Biochemist: A tryptophan on a target strand is the landmark of this site, with a short binder strand running alongside it. The target is a GIY-YIG domain-containing protein: MPALPGVYVVFRPVDPDDPKALPDFLPTSPAGRFKRRDPSESVEKLQREWVAGAEVLYIGKADAGEGGRRGLKKRLDEYRRFGAGEPVGHWGGRYIWQLADAEQLLVAWRPVLDENPEDVEERLLKDFKRLYGALPFANLWEGRRKKQRNVGG

The starting design is a 63-residue minibinder: MKRISALELTEEEMEGFVALAASGAIYTPERQEAEIFYLSEKEGYDKEFLRKLAEKVKEFRAQ

A model of the two together, with the target as the first chain:
């Protein structure tokens, strides 16, 4: 995975015999605390947010950062470390870590060099929303109207 | 999680993947063909492109 800006998609295969089955959720998250916030959500809330039949759980971006020091490699490493309990800043998409099968999740990614990764992420989110009428399961940060005013740039 | 299993996609592949994966069509041949037909008719995707993409993802998952 390169140290380039880009977008990524976290996905979970569905059971072809029961593609709309709810997954098993852990009662508390194994993820790290970030800014003293507990990452855990109630199982009831996670079940309400679940998008039945969708394999895409989270769509995210990685910016180049100051001096090109960030990118996909660093962003996804932060995501993995956060899920493992480290106090690393990847609060977005935290719901996936309460999946009992979180260790089996897959990632698809592409570098984005010729436009802003945020614009590509937005197009992918709009495509998902058009197909399902909702944002992906774990995109509540970027999909919640109140939080959209705090997402600059 | 100690590592991430990751697949690199092109721009067109990423867009097609989100459309296919949103439906769960990648899993069953019958659903795959039905969704590919829908996406071709309503969204303008090339059918053979989507079939190849689905196989690429299936091969990745089988690793």
């Amino acid at each position: 995975m390169p140290a380039l800006p880009g977008v990524y998609v976290v996905f979970r295969p569905v059971d072809p015999d029961d593609p709309k089955a709810l997954p098993d959720f852990l009662p508390t998250s194994p993820a790290g605390r970030f800014k003293r916030r507990d990452p855990s959500e109630s199982v009831e809330k996670l079940q309400r947010e679940w998008v039945a039949g969708a394999e895409v759980l989270y769509i995210g971006k990685a910016d180049a950062g100051e001096g090109g020091r960030r990118g996909l490699k660093k962003r996804l490493d932060e995501y993995r470390r956060f899920g493992a309990g480290e106090p690393v800043g990847h609060w977005g998409g935290r719901y996936i870590w309460q999946l009992a099968d979180a260790e089996q999740l897959l990632v698809a990614w592409r570098p984005v060099l010729d436009e802003n990764p945020e614009d590509v992420e937005e197009r992918l989110l709009k495509d998902f929303k058009r197909l399902y009428g909702a944002l992906p399961f774990a995109n509540l940060w970027e999909g919640r109207r109140k939080k959209q005013r705090n997402v600059g740039g | 999680m100690k590592r991430i299993s990751a697949l690199e996609l092109t721009e067109e592949e990423m867009e097609g993947f989100v459309a296919l994966a949103a439906s769960g069509a990648i899993y069953t041949p019958e659903r795959q063909e039905a969704e590919i037909f829908y996406l071709s008719e309503k969204e303008g995707y090339d059918k053979e492109f989507l079939r190849k993409l689905a196989e690429k993802v299936k091969e990745f998952r089988a690793q």

Structural biologist: Every structure here is a computed model of the pair, and every outcome is predicted from those models, not measured. The substitutions are all in the binder, and the partners they touch are all in the target.

Biochemist: Loop residue Lys2 grazes Arg80 and Glu103, while Leu7 pairs its strand backbone with Val107 and Trp109. Before I order K2Y with L7F, are they predicted to hurt binding?

Structural biologist: Yes, predicted binding suffers. The mutant has no reliable placement, so contacts can't tell us which substitution is responsible.

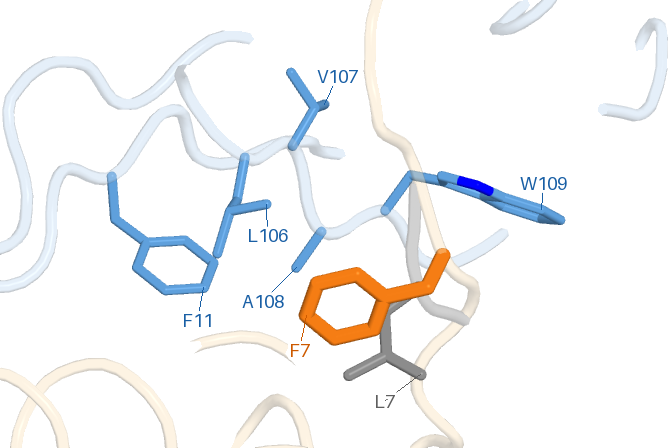
L7F near target Val107 and Trp109, with the old side chain gray, the new one orange and target residues blue. Throughout, dashed lines are the polar contacts of just the one model drawn; only those that persist from model to model count as bonds in the text.

Biochemist: Ala6 brushes Val107 and Trp109, Glu11 in the first helix forms salt bridges with Arg110 and Arg123, and loop residue Gly24 skims Gly53 and Glu55. Tighter or looser after A6F, E11Q and G24V?

Structural biologist: Looser, by prediction, with no dependable pose. Losing Glu11's charge may contribute, but it isn't isolated.

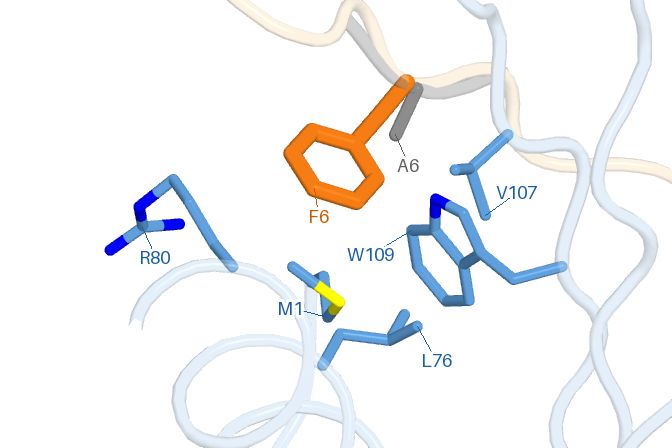
A6F beside target Met1, Val107 and Trp109.

Biochemist: Met14, a turn beyond Glu11, nestles among Val9, Ala108, Trp109, Arg110 and Leu124. Will the target be bound less tightly after E11Q with M14A?

Structural biologist: Yes, far less tightly in the prediction, and the placement is uncertain. Alanine probably leaves a hydrophobic hollow empty, while glutamine gives up the salt bridges.

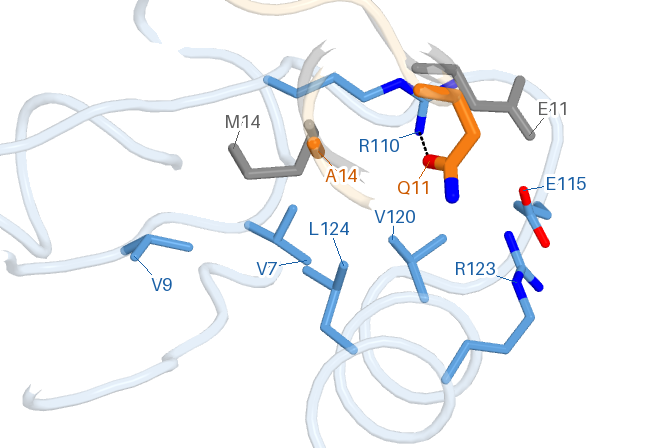
M14A and E11Q among target Val9, Arg110, Arg123 and Leu124.

Biochemist: Late in that helix, the backbones of Ala21 and Ser23 hydrogen-bond to Glu55 and Tyr132, respectively. Would A21P with S23R hurt binding?

Structural biologist: Yes, predicted binding suffers greatly, and no convincing complex emerges. Proline may distort the helix, though arginine could share the blame.

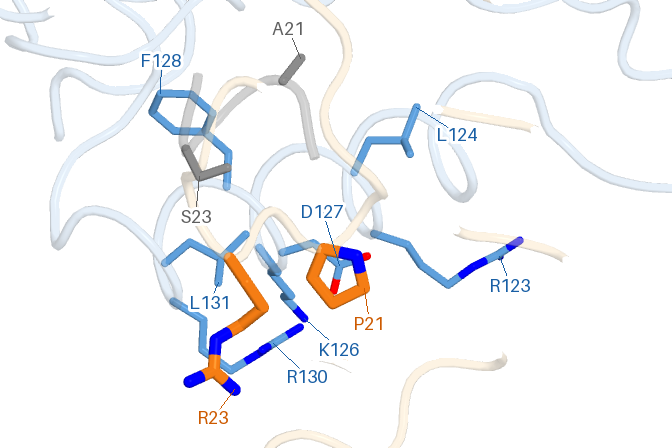
A21P and S23R laid onto the earlier design's pose, near target Asp127, Phe128 and Leu131.

Biochemist: Loop residue Ser5 pairs its backbone with Val107, and Gly24 has only glancing contacts. Tighter or looser after S5K with G24D?

Structural biologist: Tighter, as modelled, so this replaces the start as the running best. Lys5 keeps the backbone bond and leans on Leu106, Asp24 forms a salt bridge with Lys20, and binder Arg61 gains one with Glu55. Either substitution could be helping.

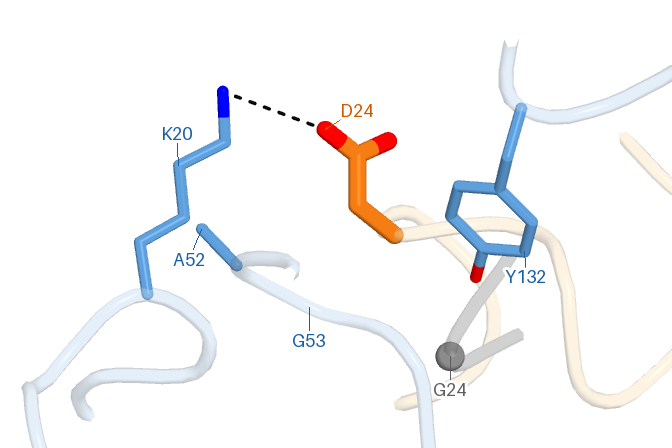
G24D near target Lys20 and Gly53, with the old binder laid onto the new pose.

Biochemist: Phe60, in the third helix, rests against Phe11 and Leu106. Will the target be held less tightly after F60M?

Structural biologist: Yes, the predicted hold is far weaker, with no trustworthy pose. Methionine is also hydrophobic, so this patch probably needs the ring's broad, rigid shape.

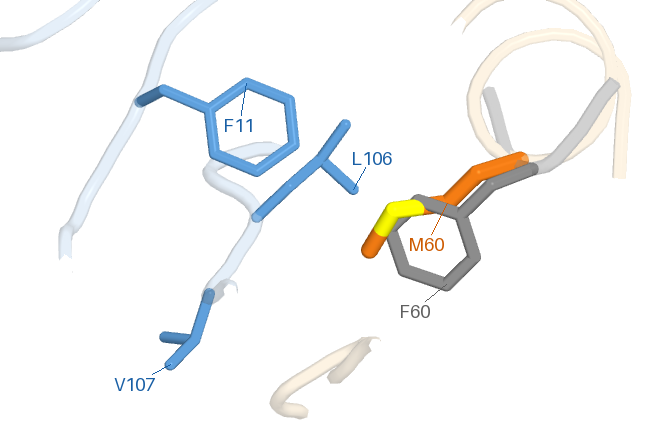
F60M beside target Phe11 and Leu106.

Biochemist: Ala6 now sits against Val107, and Glu43 in the second helix forms a salt bridge with Arg130. Before A6T and E43Y go on the order sheet, do they hurt?

Structural biologist: Yes, computed binding suffers badly. Thr6 meets target Met1 and Trp109, while Tyr43 lies against Arg130 and hydrogen-bonds to it. That may be poor compensation for a charge pair, though the binder's N-terminal loop also loses some packing.

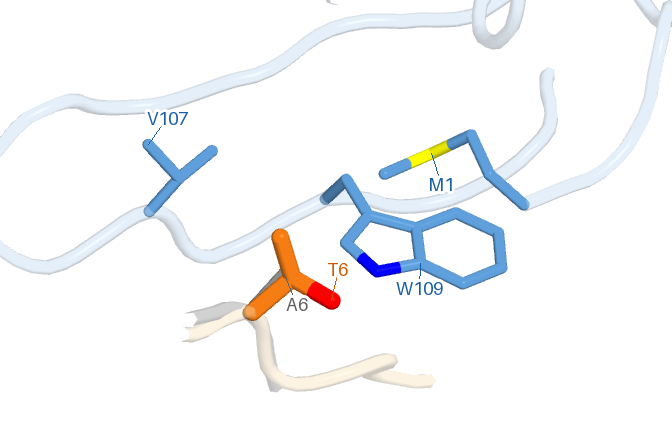
A6T among target Met1, Val107 and Trp109.

Biochemist: In the loop after the first helix, Asp24 pairs with Lys20, Tyr27 contacts Val14 and Pro16 and hydrogen-bonds to Glu55, and Thr28 has no steady partner. Tighter or looser after D24G, Y27F and T28V?

Structural biologist: Much tighter, by prediction, and all three enter the running best. Phe27 lies against Phe11, Pro13 and Glu55, and both its backbone and that of binder Ile26 bond to Glu55. Gly24 and Val28 make only light contact. Shedding the hydroxyl may let the ring settle on a more hydrophobic surface, but the credit can't be divided. The Lys20 salt bridge appears dispensable.

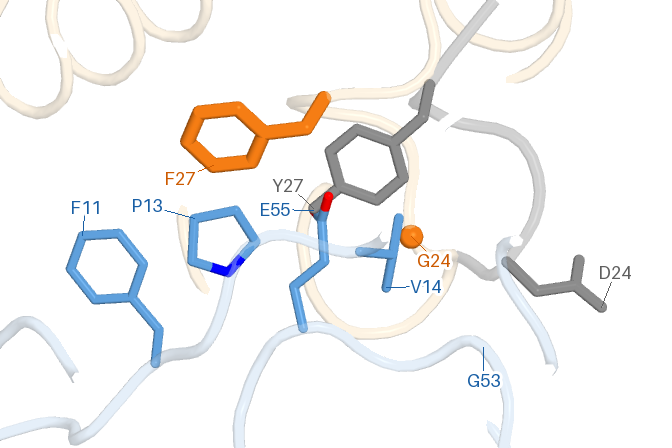
Y27F and D24G near target Phe11, Pro13 and Glu55, with the old binder laid onto the new pose.

Biochemist: Leu7 still pairs with the target strand, and Glu43 touches Leu131 as well as Arg130. Will binding be weaker after L7I with E43Y?

Structural biologist: Yes, far weaker in the model. Ile7 keeps the pairing and adds Ala108, but Tyr43 retains only Leu131, and binder Phe17 and Val18 lose some packing. Both mutants carrying E43Y fare badly, which implicates the salt bridge without proving it.

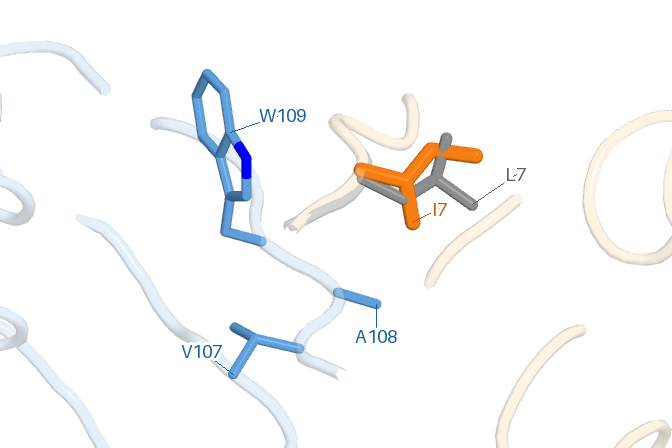
L7I alongside target Val107, Ala108 and Trp109.

Biochemist: The binder's Met1 lies against Arg80, Trp97 and Glu103, and Ala6 against Val107. If I order M1S with A6Y, does binding suffer?

Structural biologist: No, the prediction is essentially neutral, so the running best stays. Ser1 merely brushes Glu103, while Tyr6 spreads over target Met1, Leu76, Val107 and Trp109. A gain may offset a loss, or neither may matter much.

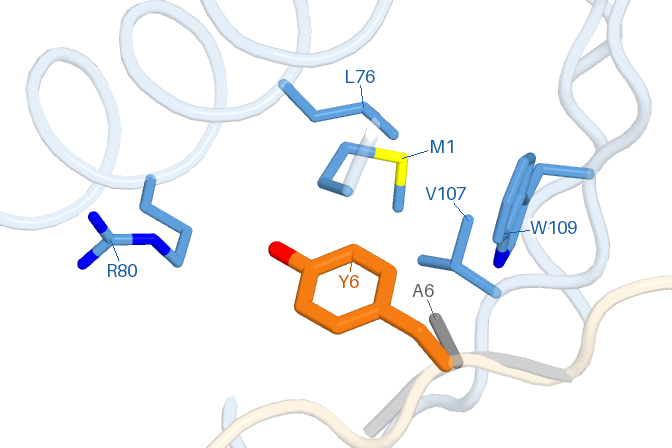
A6Y among target Met1, Leu76, Val107 and Trp109.

Biochemist: Besides those contacts of binder Met1, strand residue Glu8 leans on Trp109, and Phe17 in the first helix on Val9, Phe11 and Ala108. Tighter or looser after M1A, E8R and F17Y?

Structural biologist: Much looser, as computed. Ala1 keeps little contact, Arg8 reaches Trp109 and Pro111, and Tyr17 trades Val9 and Ala108 for Val56. A hydroxyl may suit that greasy patch poorly, though the other substitutions cloud the cause.

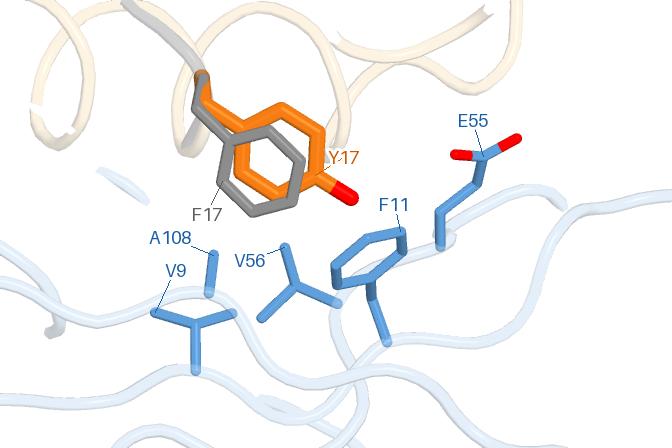
F17Y among target Val9, Phe11, Val56 and Ala108.

Biochemist: Will the target be bound less tightly after E8D alone, which shortens the side chain lying on Trp109?

Structural biologist: Yes, less tightly, by prediction. Asp8 still touches Trp109, so the contacts don't explain it. Perhaps glutamate's extra methylene covers the ring better.

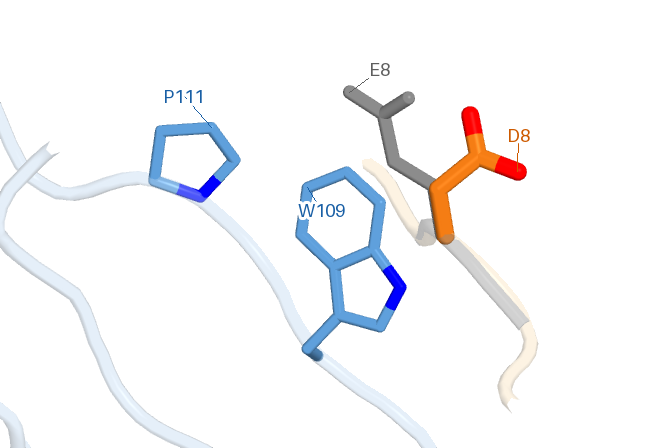
E8D beside target Trp109 and Pro111.

Biochemist: Ser23, ending the first helix, now only grazes Gly53. Before I order S23L, does it hurt binding?

Structural biologist: No, it's actually predicted to help, and it joins the running best. Leu23 reaches Leu131, plausibly burying more hydrophobic surface. Binder Phe17 also gains Val56, and binder Ala25 a backbone bond to Glu55.

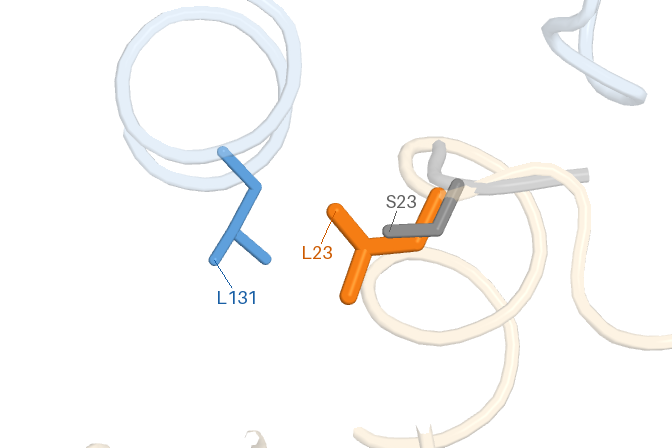
S23L beside target Leu131.

Biochemist: Val57, in the third helix, touches Phe11. Tighter or looser after V57L?

Structural biologist: Neither, really, in the prediction, so valine stays. Leucine meets the same ring, suggesting that either aliphatic side chain serves.

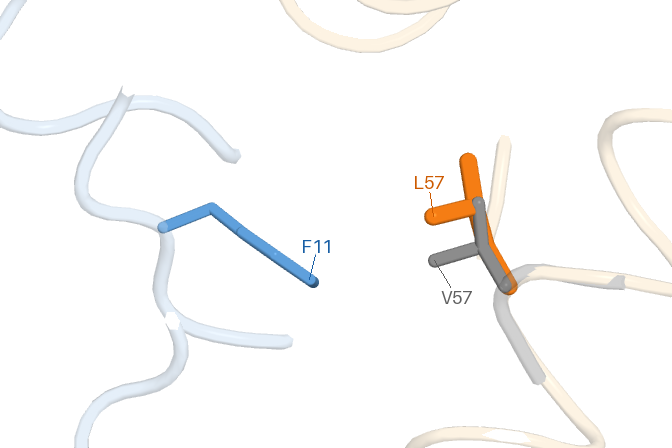
V57L beside target Phe11.

Biochemist: Glu11 now lies against Arg110, near the like-charged Glu115, and Ala22 in the same helix touches Phe128. Will the hold be weaker after E11R with A22L?

Structural biologist: Yes, far weaker, as modelled. Arg11 pairs with Glu115 but sits near the positive Arg110 and Arg123. Leu22 contacts Val56, Asp127, Phe128, Leu131 and Tyr132, yet binder Phe17 and Val18 lose some packing. Repulsion, a helix wedged outward, or both could be responsible.

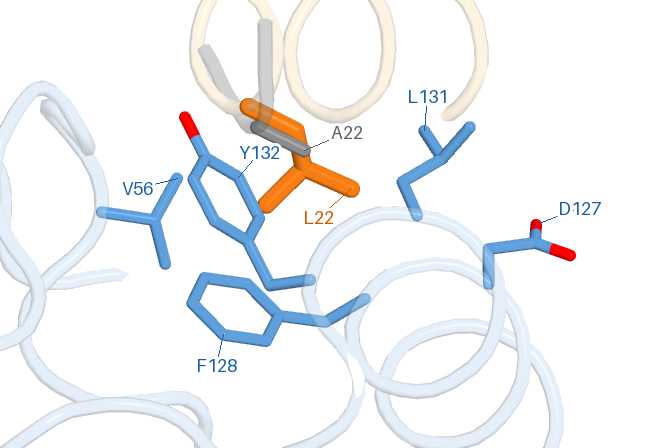
A22L among target Val56, Phe128, Leu131 and Tyr132.

Biochemist: Glu30, in the second helix, has no lasting contact with the target. Would ordering E30Y cost me binding?

Structural biologist: No, it's predicted to be essentially neutral, and it isn't kept. Tyr30 hydrogen-bonds to the backbone of Pro16, but such a peripheral bond may just replace one to water.

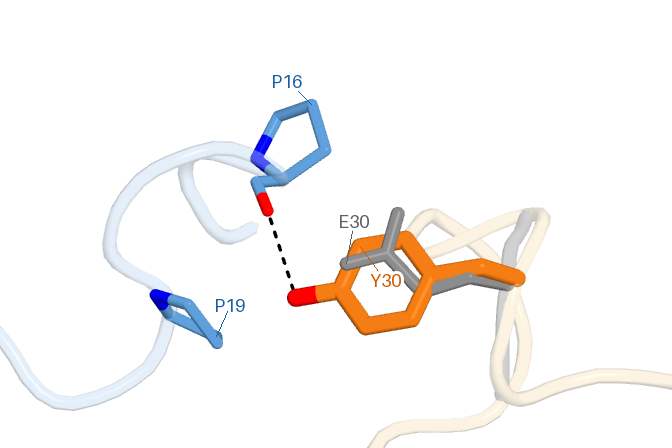
E30Y near target Pro16 and Pro19.

Biochemist: Leu20, in the first helix, hardly reaches Glu55. Tighter or looser after L20R?

Structural biologist: Far looser, by prediction, with no reliable placement. Its slight target contact doesn't explain that. Leucine may instead support the binder's own fold.

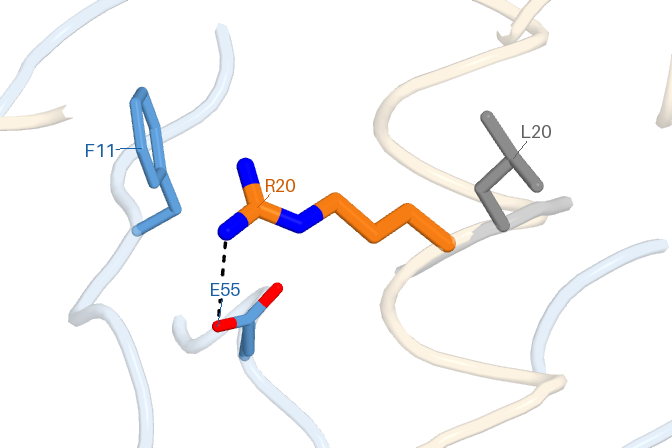
L20R near target Phe11 and Glu55.

Biochemist: Ala6 still rests on Val107. Will the target be bound less tightly after A6S?

Structural biologist: No, about equally tightly in the model, so alanine remains. Ser6 keeps Val107 and adds a hydrogen bond to Trp109, which perhaps only repays the cost of taking its hydroxyl out of water.

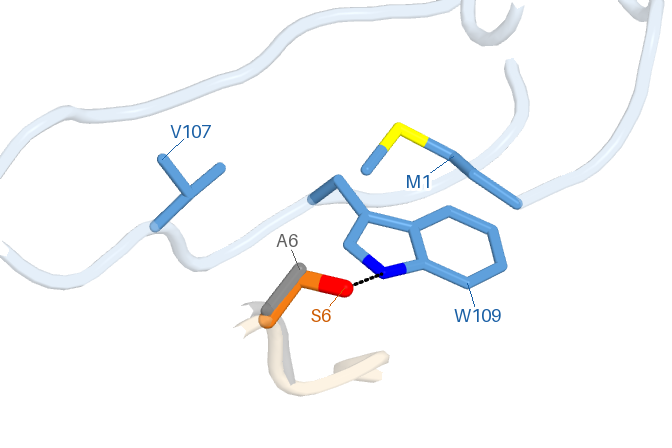
A6S beside target Val107 and Trp109.

Biochemist: Glu8 touches Trp109, Ala21 fits against Glu55 and Val56, and Val28 now meets Pro19. Before I order E8W, A21R and V28W together, do they hurt?

Structural biologist: Yes, predicted binding suffers severely, and no pose is convincing. Arginine may not fit where Ala21 approaches the target backbone, but all three add bulk.

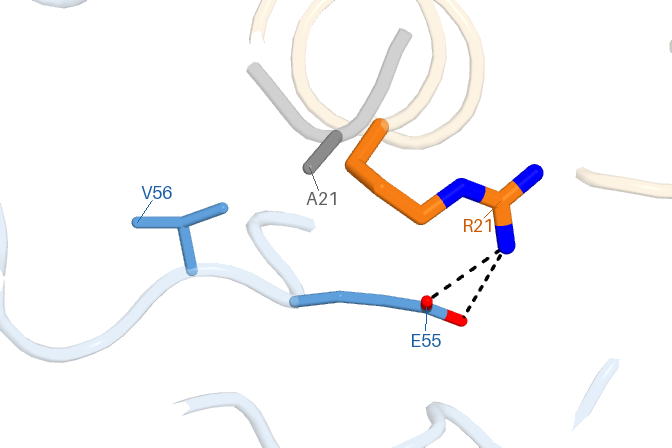
A21R beside target Glu55 and Val56.

Biochemist: Which design comes out best overall?

Structural biologist: The one carrying S5K, S23L, Y27F and T28V, with position 24 back to glycine. Its interface is modelled with confidence, and it is predicted to bind far better than the start: MKRIKALELTEEEMEGFVALAALGAIFVPERQEAEIFYLSEKEGYDKEFLRKLAEKVKEFRAQ

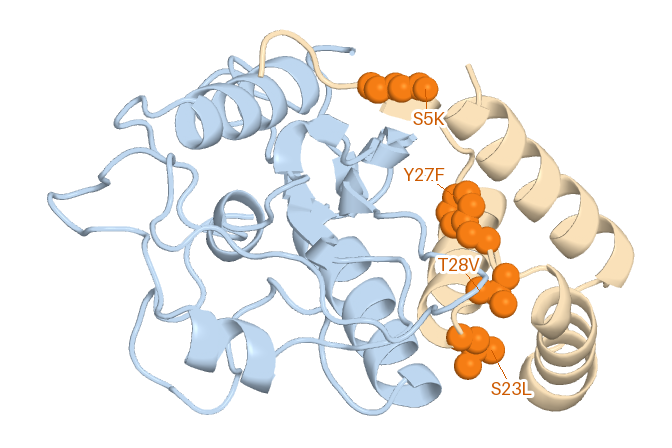
The whole final complex, with the target pale blue, the binder pale orange and side chains that differ from the start as orange spheres.

Biochemist: So what does this target want from a binder?

Structural biologist: The predictions favor backbone pairing from binder positions 5, 7 and 9 to target Val107 and Trp109, beside a broad hydrophobic face. On the binder, Met14, Phe17 and Val18 cover the target surface around Val9, Ala108 and Phe128, while Phe27, Phe60 and an aliphatic residue at 57 surround target Phe11. Backbone groups at binder positions 21 and 25 to 27 hold target Glu55.

Single substitutions give the firmest guidance, favoring phenylalanine over methionine at binder position 60, leucine at 20 and 23, and glutamate over aspartate at 8. Combined substitutions suggest, less surely, keeping 21 and 22 small, and 11 and 43 acidic opposite the target's arginines. Positions 6, 30 and 57 allow some variation, though added hydrogen bonds at 6 and 30 bring no predicted gain. The models argue against a positive charge at 20 and, more tentatively, against trimming Met14, adding a hydroxyl to Phe17 or putting proline into the first helix.